# Fitting a nanobody to a charged and hydrophobic helical surface

A surface that mixes charged and hydrophobic side chains poses a chemical problem. Burying hydrocarbon is favorable, but stripping water from a charge is costly unless the binder offers a partner in return. Our target, a MalT-like TPR region domain-containing protein from leotiomyceta, presents such a mixture on its helices.

Target sequence: MRETVGERDFYTANVAHKIAEHLIRLGRNEEAIAMINDALEIWSVDPNAHKNEIARTTFLKGKLLSDMGEMQKASIAFRVACGLRKDITKEARDLNSLTMEDFDEIVAFWAR

Starting nanobody: QVQLQESGGGLVQPGGSLRLSCAASGDISDNLIMGWYRQAPGHQRELVAVKGRRYYIKYTESVKGRFTISRDNARKMVYLQMNSLKPEDTAVYYCNAVDPLLLLLGDDDGDYWGQGTQVTVSS

Predicted starting complex, target first:
């Protein structure tokens, strides 16, 4: 991905998401949460322009928080992720039927 | 379900300083953008300064170089250090917290306001 002013920050957010996925696989959950929150903050500067990325990263956050026993925070994350995905795809689906692949599909191939 | 409580307002002479504090409680999201707005009599409420969790900071032009926003995420506090105060800074200052992800869904649950604290700058 090429870097420009402003686009460097959004490129960095996608990298942070991928790092968080690796940290989760390594069992480093608190570090993963920090990387997820960093990515979400960067996109939140212009959230309407980044709905797809926000939806995916927030879904990852929900799954991780749920695994960590943080059920109230997980519920909020899932509400955001599923609401945004529905808005993007125009397709309502139950949370229990959704996987990360359903969210990878809504982001650009190079960000997967 | 975020509650905000401001403190630190008061009367100060031109050139003086004040530090505003805002304590947040309730279900505090990790992604809140917090900050300060102000409203002088007969004027619309205007942004003063906002800060995200780590990176995002924005100031209105008239306060740049004089005001500094900061956060203590562990204590759930946001501060506004106001230096070189001018009579034009006289206003009620409101703490604000926004969850931009909830607002993105069109949900009003993501926008919270404090009661306000008066700042008066006069000789």
């Amino acid at each position: 991905m090429r870097e420009t002013v402003g686009e460097r920050d959004f490129y960095t957010a996608n990298v942070a998401h991928k790092i968080a996925e690796h940290l989760i696989r390594l069992g480093r959950n608190e570090e993963a949460i920090a990387m997820i929150n960093d990515a979400l903050e960067i996109w939140s500067v212009d959230p309407n322009a980044h709905k797809n990325e926000i939806a995916r990263t927030t879904f990852l956050k929900g799954k991780l928080l749920s695994d960590m026993g943080e059920m109230q925070k997980a519920s909020i994350a899932f509400r955001v992720a599923c609401g945004l995905r529905k808005d993007i795809t125009k397709e309502a689906r139950d949370l229990n039927s959704l996987t990360m692949e359903d969210f990878d599909e809504i982001v650009a191939f190079w960000a997967r | 379900q975020v509650q905000l409580q401001e403190s630190g307002g008061g009367l100060v002479q031109p050139g003086g300083s004040l530090r505003l504090s805002c304590a947040a409680s309730g279900d505090i999201s990790d992604n809140l953008i917090m900050g300060w707005y102000r409203q002088a009599p007969g004027h619309q409420r205007e942004l003063v300064a906002v800060k995200g969790r780590r990176y995002y900071i924005k100031y209105t032009e008239s306060v740049k170089g004089r005001f500094t926003i900061s956060r203590d995420n562990a204590r759930k506090m946001v501060y506004l250090q106001m230096n070189s105060l001018k009579p034009e800074d006289t206003a009620v200052y409101y703490c604000n917290a926004v969850d931009p992800l909830l607002l993105l869904l069109g949900d009003d649950d993501g926008d919270y306001w404090g009661q306000g604290t008066q700042v008066t700058v006069s000789s």

All structures and binding outcomes here are computed estimates, untested by experiment. Numbering is sequential along each chain and follows no antibody scheme.

Initially, the binder's CDR1 loop reaches the target's Asn37, Leu40 and Lys61, while CDR2 lies against Asp38 and Glu41. CDR3 covers a hydrophobic patch that includes Leu40, Ile54, Val80 and Leu84.

Each mutant is built on, and compared with, the best design so far, called the incumbent. Edited residues always belong to the binder, and their contact partners to the target.

## Asp30 to Ser, Leu104 to Ile

In CDR1, Asp30 hydrogen-bonds to and packs against Asn37, and forms a salt bridge with Lys61. In CDR3, Leu104 rests on Pro47, Asn48, Lys51 and Leu84.

Our model estimates that these edits diminish binding, so the incumbent stays. Ser30 keeps only the hydrogen bond, and Ile104 reaches only Pro47 and Leu84. Either the lost charge or isoleucine's branching closer to the backbone could be responsible.

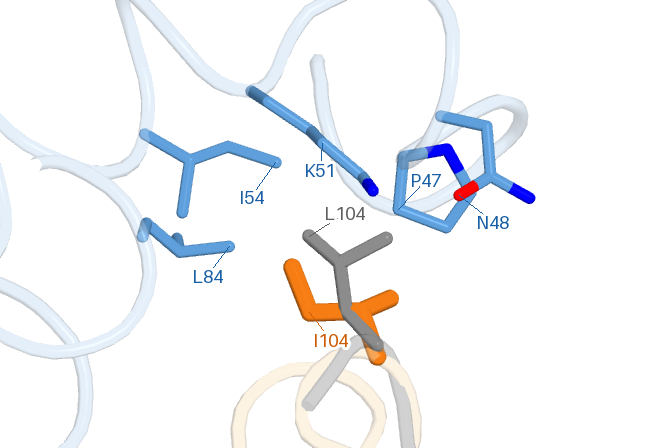
Leu104 to Ile, with the old side chain in gray, the new one in orange and target Pro47, Asn48, Lys51, Ile54 and Leu84 in blue. These views use one predicted model apiece and draw its polar contacts as dashes; only those that persist from model to model count as bonds in the text.

## Arg54 to Tyr, Tyr56 to His

Both CDR2 residues make backbone hydrogen bonds with Glu41. Arg54 also forms a salt bridge with Asp38, and Tyr56 touches Val45.

Versus the incumbent, this mutant is probably much the weaker binder, and it is dropped. Its pose is too uncertain to assign contacts. Removing a positive charge beside acidic target residues is a plausible cost.

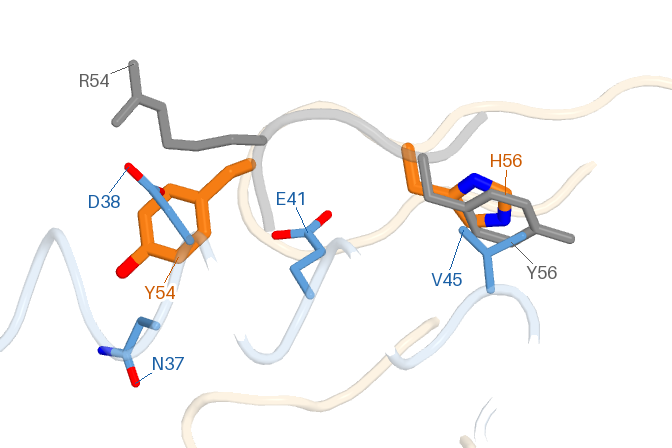
Arg54 to Tyr and Tyr56 to His, with target Asn37, Asp38, Glu41 and Val45.

## Asp27 to Tyr, Tyr55 to His

Asp27 in CDR1 only grazes Gln72. Tyr55 in CDR2 packs on Asp38 and Glu41, with a hydrogen bond to the former and a backbone hydrogen bond to the latter.

With these edits in place, the model has the binder underperforming the incumbent, which stays. No reliable pose emerges, so contacts cannot explain the result.

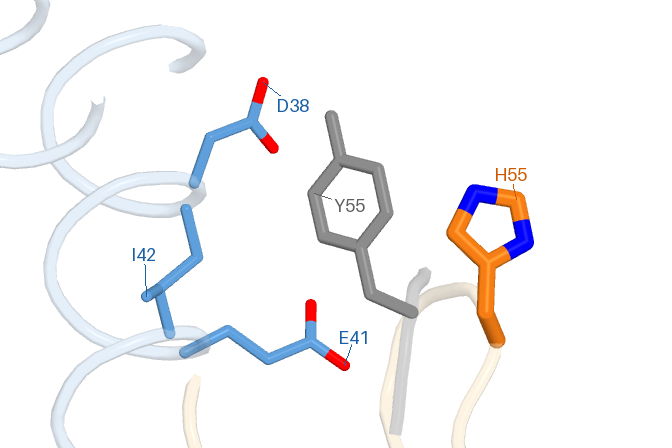
Tyr55 to His, with target Asp38, Glu41 and Ile42.

## Tyr55 to Phe, Leu105 to Ile

The first edit removes the hydroxyl from Tyr55, which hydrogen-bonds to Asp38. The second reshapes Leu105, a CDR3 residue lying on Val80, Gly83 and Leu84.

If this pair is introduced, binding is predicted to improve, and the mutant becomes the incumbent. Phe55 gives up the Asp38 hydrogen bond but adds packing on Ile42, while Ile105 adds Arg79. Elsewhere, binder Leu102 gains Ile76 and binder Asn31 loses Leu40. The extra packing may outweigh a hydrogen bond that water can also supply.

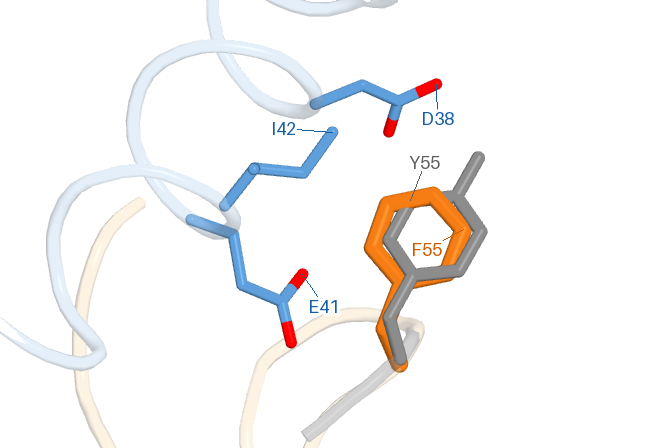
Tyr55 to Phe, with target Asp38, Glu41 and Ile42.

## Ile28 to Leu, Tyr56 to Ser

Ile28 in CDR1 merely brushes Lys73. In this incumbent, Tyr56 contributes only its backbone hydrogen bond to Glu41.

Once both edits are in the sequence, computed affinity is higher, and both carry forward. Leu28 has no steady partner, and binder Arg53 leaves Asn37. Ser56 keeps the backbone bond while adding a side-chain hydrogen bond and packing with Glu41. A short hydroxyl side chain seems well placed for this carboxylate, though its effect is not isolated.

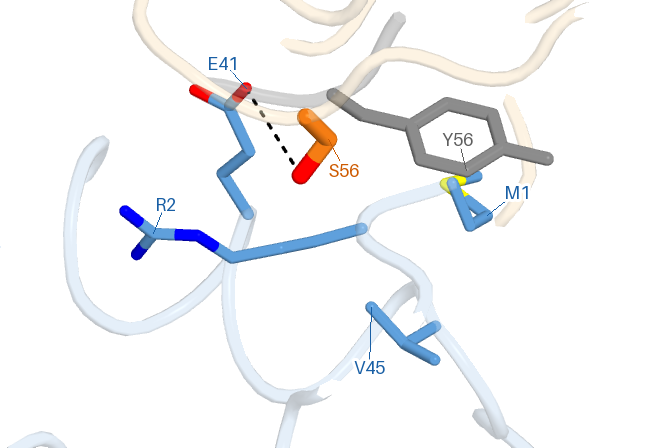
Tyr56 to Ser, with target Met1, Arg2, Glu41 and Val45.

## Arg54 to Leu, Ile105 to Met

Arg54 supplies the salt bridge to Asp38, while Ile105 now packs on Arg79, Val80 and Leu84.

Our model estimates that this combination greatly diminishes binding, and the incumbent stands. The pose is again unreliable. Leucine cannot pair with a carboxylate, and flexible methionine may cost more to hold in place than isoleucine.

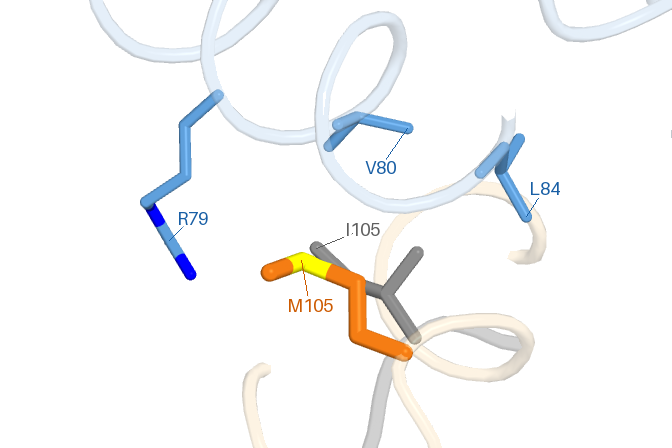
Ile105 to Met, with target Arg79, Val80 and Leu84.

## Pro100 to Ile, Leu102 to Asn

In CDR3, Pro100 sits on Ser44, and Leu102 on Ile76 and Val80.

Against the incumbent, this mutant is probably the weaker binder, so neither edit is kept. Ile100 lies on Leu40 and Glu41, and polar Asn102 finds no steady partner. Binder Leu101 loses Leu40, Ile54 and Val80, touching Ala77 instead. Despite new contacts from binder Asn31 and Leu104, the loop seems to have slipped off the hydrophobic patch.

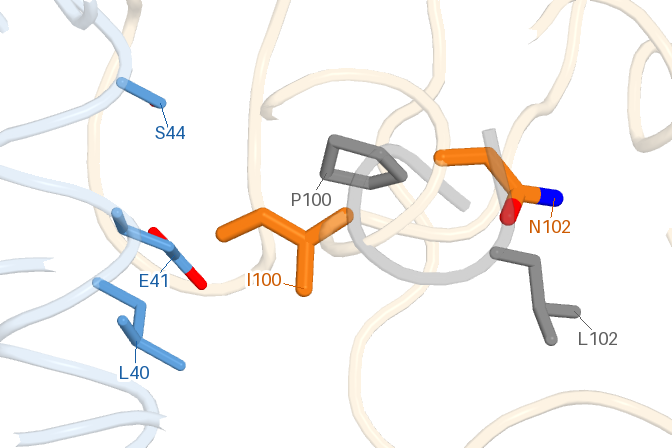
Pro100 to Ile and Leu102 to Asn, with the old binder laid onto the new pose beside target Leu40, Glu41 and Ser44.

## Phe55 to Tyr, Ser56 to Phe, Ile105 to Leu

Phe55 covers Asp38, Glu41 and Ile42, Ser56 hydrogen-bonds to Glu41, and Ile105 lies on Arg79, Val80 and Leu84.

With these edits in place, the binder is predicted to fall far short of the incumbent, which stays. Tyr55 and Leu105 resume their starting contacts, giving up Ile42 and Arg79, and Phe56 keeps only the backbone bond. The mutant effectively undoes the interface changes of both earlier gains, which likely explains the drop.

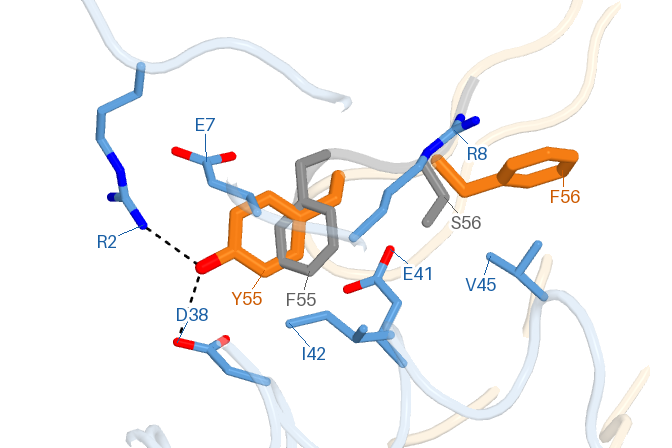
Phe55 to Tyr and Ser56 to Phe, with target residues including Asp38, Glu41, Ile42 and Val45.

## Ile33 to Phe, Ile57 to Thr, Pro100 to Val

Ile33 in CDR1 has no steady partner, Ile57 in CDR2 grazes Met1 and Arg2, and Pro100 touches Ser44.

If these edits are introduced, binding is expected to improve, making this the new incumbent. Phe33 reaches Glu41 and Ser44, Val100 adds Pro47 to its Ser44 contact, and Thr57 stays peripheral. The ring and the compact valine plausibly fill space along the helix. Isoleucine's different result at position 100 could reflect its size or the accompanying Asn102.

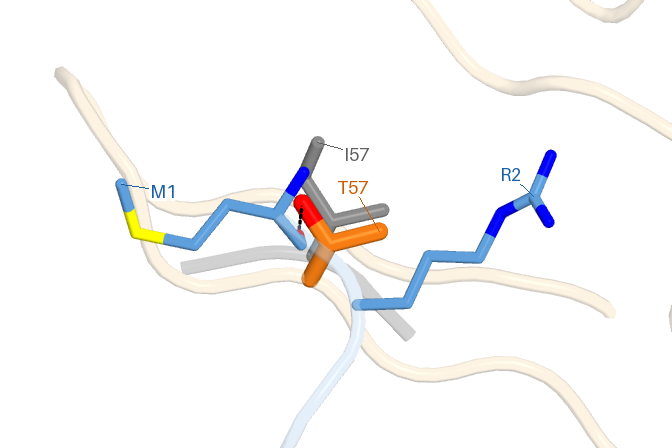
Ile57 to Thr, with target Met1 and Arg2.

## Gly52 to Pro, Ser56 to Gly, Tyr59 to Ser

Within CDR2, Gly52 skims Glu41, Ser56 hydrogen-bonds to it, and Tyr59 has no steady partner.

Once these edits are in the sequence, predicted affinity is much lower, and they are discarded. Pro52 packs on Glu41, but Gly56 loses its hold there and only brushes Arg2. Ser59 remains unengaged. Besides the lost hydrogen bonds, adding proline and glycine may disturb the loop's shape.

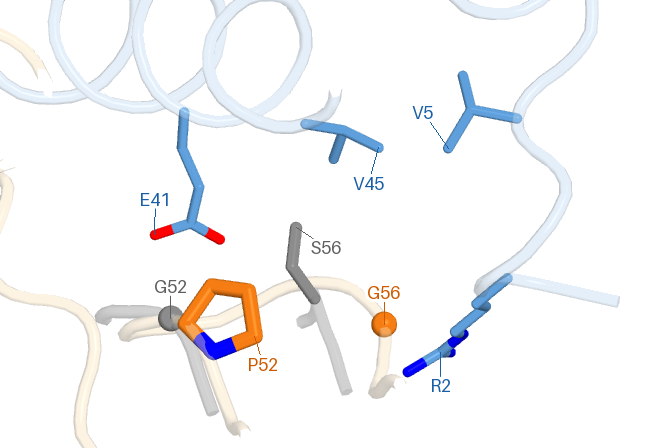
Ser56 to Gly and Gly52 to Pro, with target Arg2, Val5, Glu41 and Val45.

## Arg54 to Leu, Tyr59 to Asn

Arg54 pairs with Asp38 and bonds to Glu41 through its backbone, whereas Tyr59 makes no lasting contact.

Our model estimates that these edits sharply diminish binding, leaving the incumbent in place. Leu54 keeps the backbone bond but lays hydrocarbon against Asp38 without balancing its charge, a likely penalty. Asn59 has no steady partner, though losing tyrosine could affect the binder's own structure.

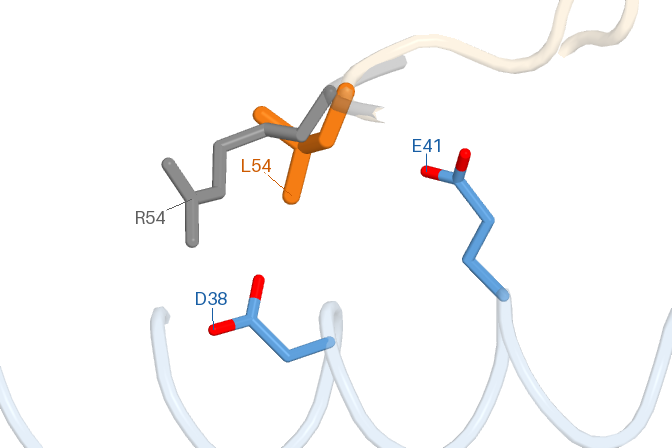
Arg54 to Leu, with target Asp38 and Glu41.

## Phe33 to Tyr, Arg54 to Lys, Leu101 to Ile

Phe33 packs on Glu41 and Ser44, Arg54 pairs with Asp38, and Leu101 in CDR3 sits among target Leu40, Ile54 and Val80.

Relative to the incumbent, this mutant is probably a far weaker binder, and it is set aside. Yet Lys54 keeps the salt bridge and Ile101 keeps leucine's partners. Tyr33 trades packing on Glu41 for a hydrogen bond to its backbone, while binder Ser56 loses its side-chain hold on Glu41. That disturbance may matter, or arginine's flat guanidinium group may offer more than charge.

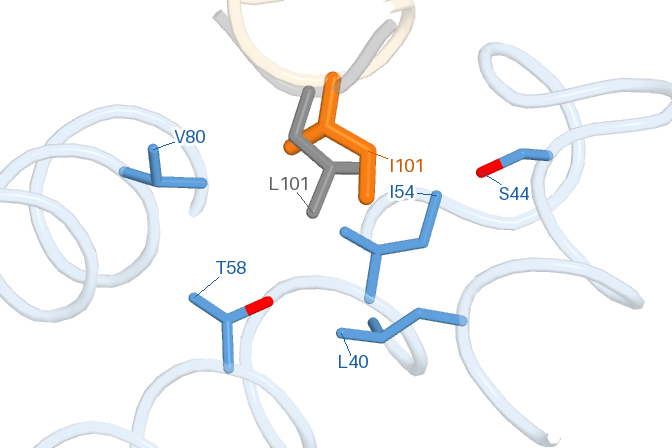
Leu101 to Ile, with target Leu40, Ser44, Ile54, Thr58 and Val80.

## Phe33 to Leu, Asp107 to Asn

Phe33 lies across Glu41 and Ser44, and Asp107 in CDR3 forms a salt bridge with Arg79.

With this pair in place, the binder is computed to trail the incumbent badly, so nothing carries forward. Leu33 only grazes Ser44, neutral Asn107 only grazes Arg79, and binder Leu101 loses target Leu40 and Ile54. Reduced packing and the missing charge pair could both contribute.

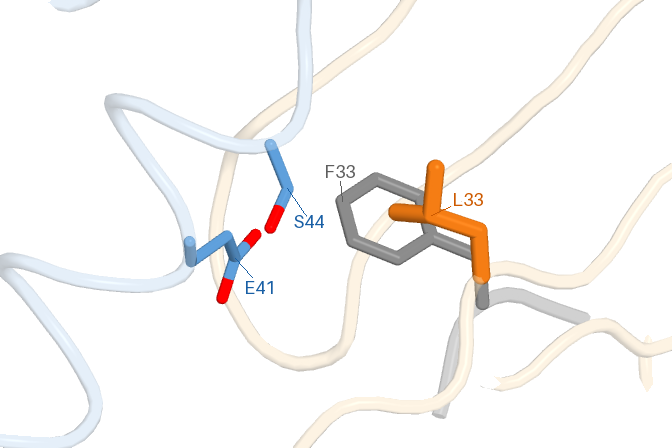
Phe33 to Leu, with target Glu41 and Ser44.

## Phe55 to Lys, Leu104 to Val

Phe55 packs on Asp38, Glu41 and Ile42. Leu104 now spans target Pro47, Asn48, Lys51, Ile54 and Leu84.

If these edits are introduced, binding is predicted to weaken greatly, and the incumbent remains. Lys55 keeps only the backbone bond, forming no salt bridge despite the nearby acids. Shorter Val104 misses Asn48 and target Ile54, and binder Leu101 leaves Leu40. Both edited positions seem to depend on side-chain shape.

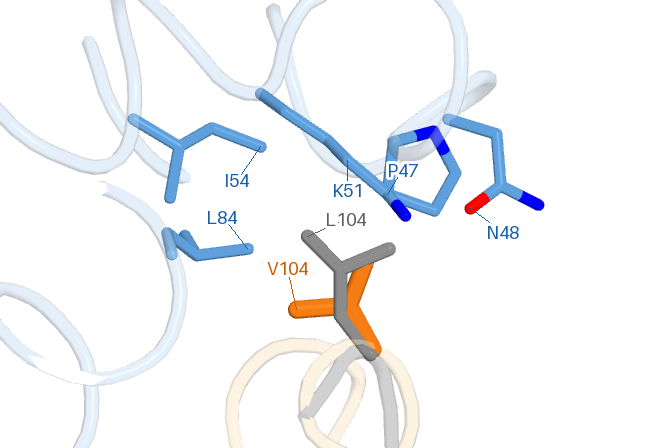
Leu104 to Val, with target Pro47, Asn48, Lys51, Ile54 and Leu84.

## Arg53 to Phe, Leu101 to Tyr, Leu102 to Gly

Arg53 in CDR2 makes a backbone hydrogen bond to Glu41. Leu101 fills the hydrophobic patch, and Leu102 now only brushes Ile76, Arg79 and Val80.

Once these edits are in the sequence, modeled affinity is far lower, and none is retained. Phe53 preserves the backbone bond, and Gly102 has no steady partner. Tyr101 keeps Val80 and hydrogen-bonds to target Thr58, but abandons Leu40 and target Ile54. Binder Ile105 and Asp107 both lose Arg79, suggesting that the bulky ring or the flexible glycine unsettles CDR3.

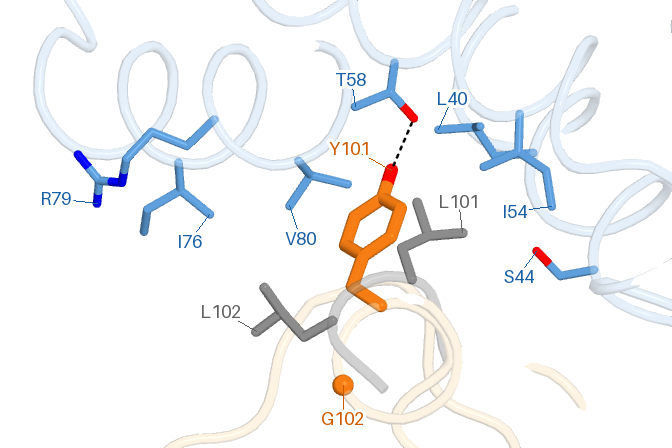
Leu101 to Tyr and Leu102 to Gly, with target residues including Leu40, Ile54, Thr58, Arg79 and Val80.

## Lys58 to Asp, Leu103 to Arg, Gly110 to Tyr

Lys58 in CDR2 grazes Arg2, while Leu103 and Gly110 in CDR3 have no steady partners.

Our model estimates that these edits boost binding, and the mutant becomes the incumbent. None of the new residues steadily touches the target, so contacts do not explain the gain. Removing a positive charge near Arg2 is one possibility.

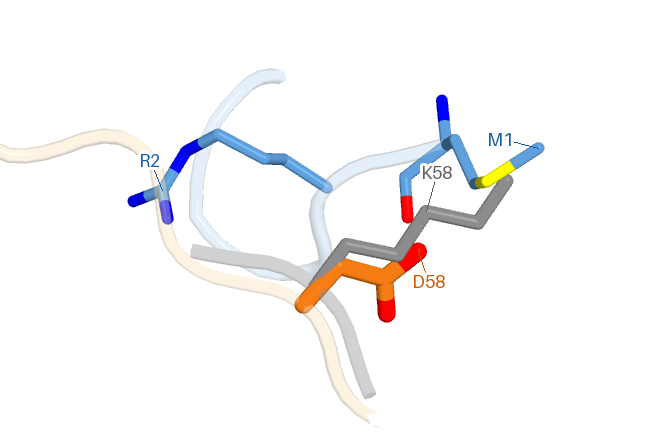
Lys58 to Asp, with target Met1 and Arg2.

## What this target wants from a binder

That incumbent is the best design overall, with a confidently modeled interface and far better predicted binding than the start. It carries Leu28, Phe33, Phe55, Ser56, Thr57, Asp58, Val100, Arg103, Ile105 and Tyr110.

Final sequence: QVQLQESGGGLVQPGGSLRLSCAASGDLSDNLFMGWYRQAPGHQRELVAVKGRRFSTDYTESVKGRFTISRDNARKMVYLQMNSLKPEDTAVYYCNAVDVLLRLIGDDDYDYWGQGTQVTVSS

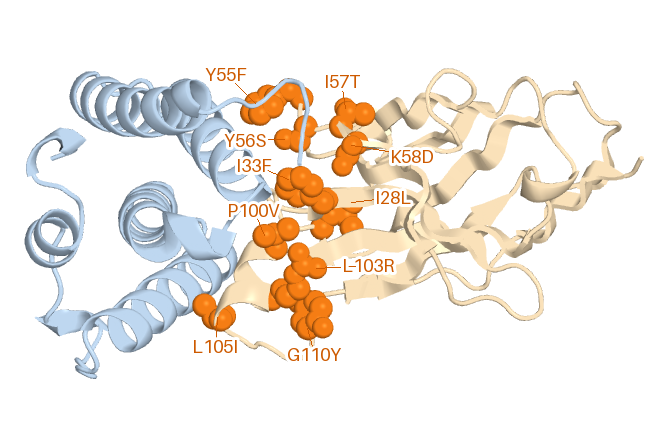
The final complex, with the target in pale blue, the binder in pale orange and side chains that differ from the start as orange spheres.

Because edits always came in groups, individual preferences remain inferences. Around the target's Glu41, the predictions favor backbone hydrogen bonds from binder positions 53 to 56, a small hydroxyl side chain at 56, and phenylalanine at 33 and 55. They also favor complementary charges: binder Asp30 for Lys61, Arg54 for Asp38, and Asp107 for Arg79.

In CDR3, they favor closely fitted aliphatic side chains: Val100 on the target's Ser44 and Pro47, Leu101 on Leu40, Ile54 and Val80, Leu104 between Pro47 and Leu84, and Ile105 on Arg79, Val80 and Leu84.

The predictions argue against neutralizing the paired charges, replacing binder Arg54 even with lysine, putting a ring at 56 or 101, shortening or rebranching Leu104, and trading the packing at 33 or 55 for a polar group.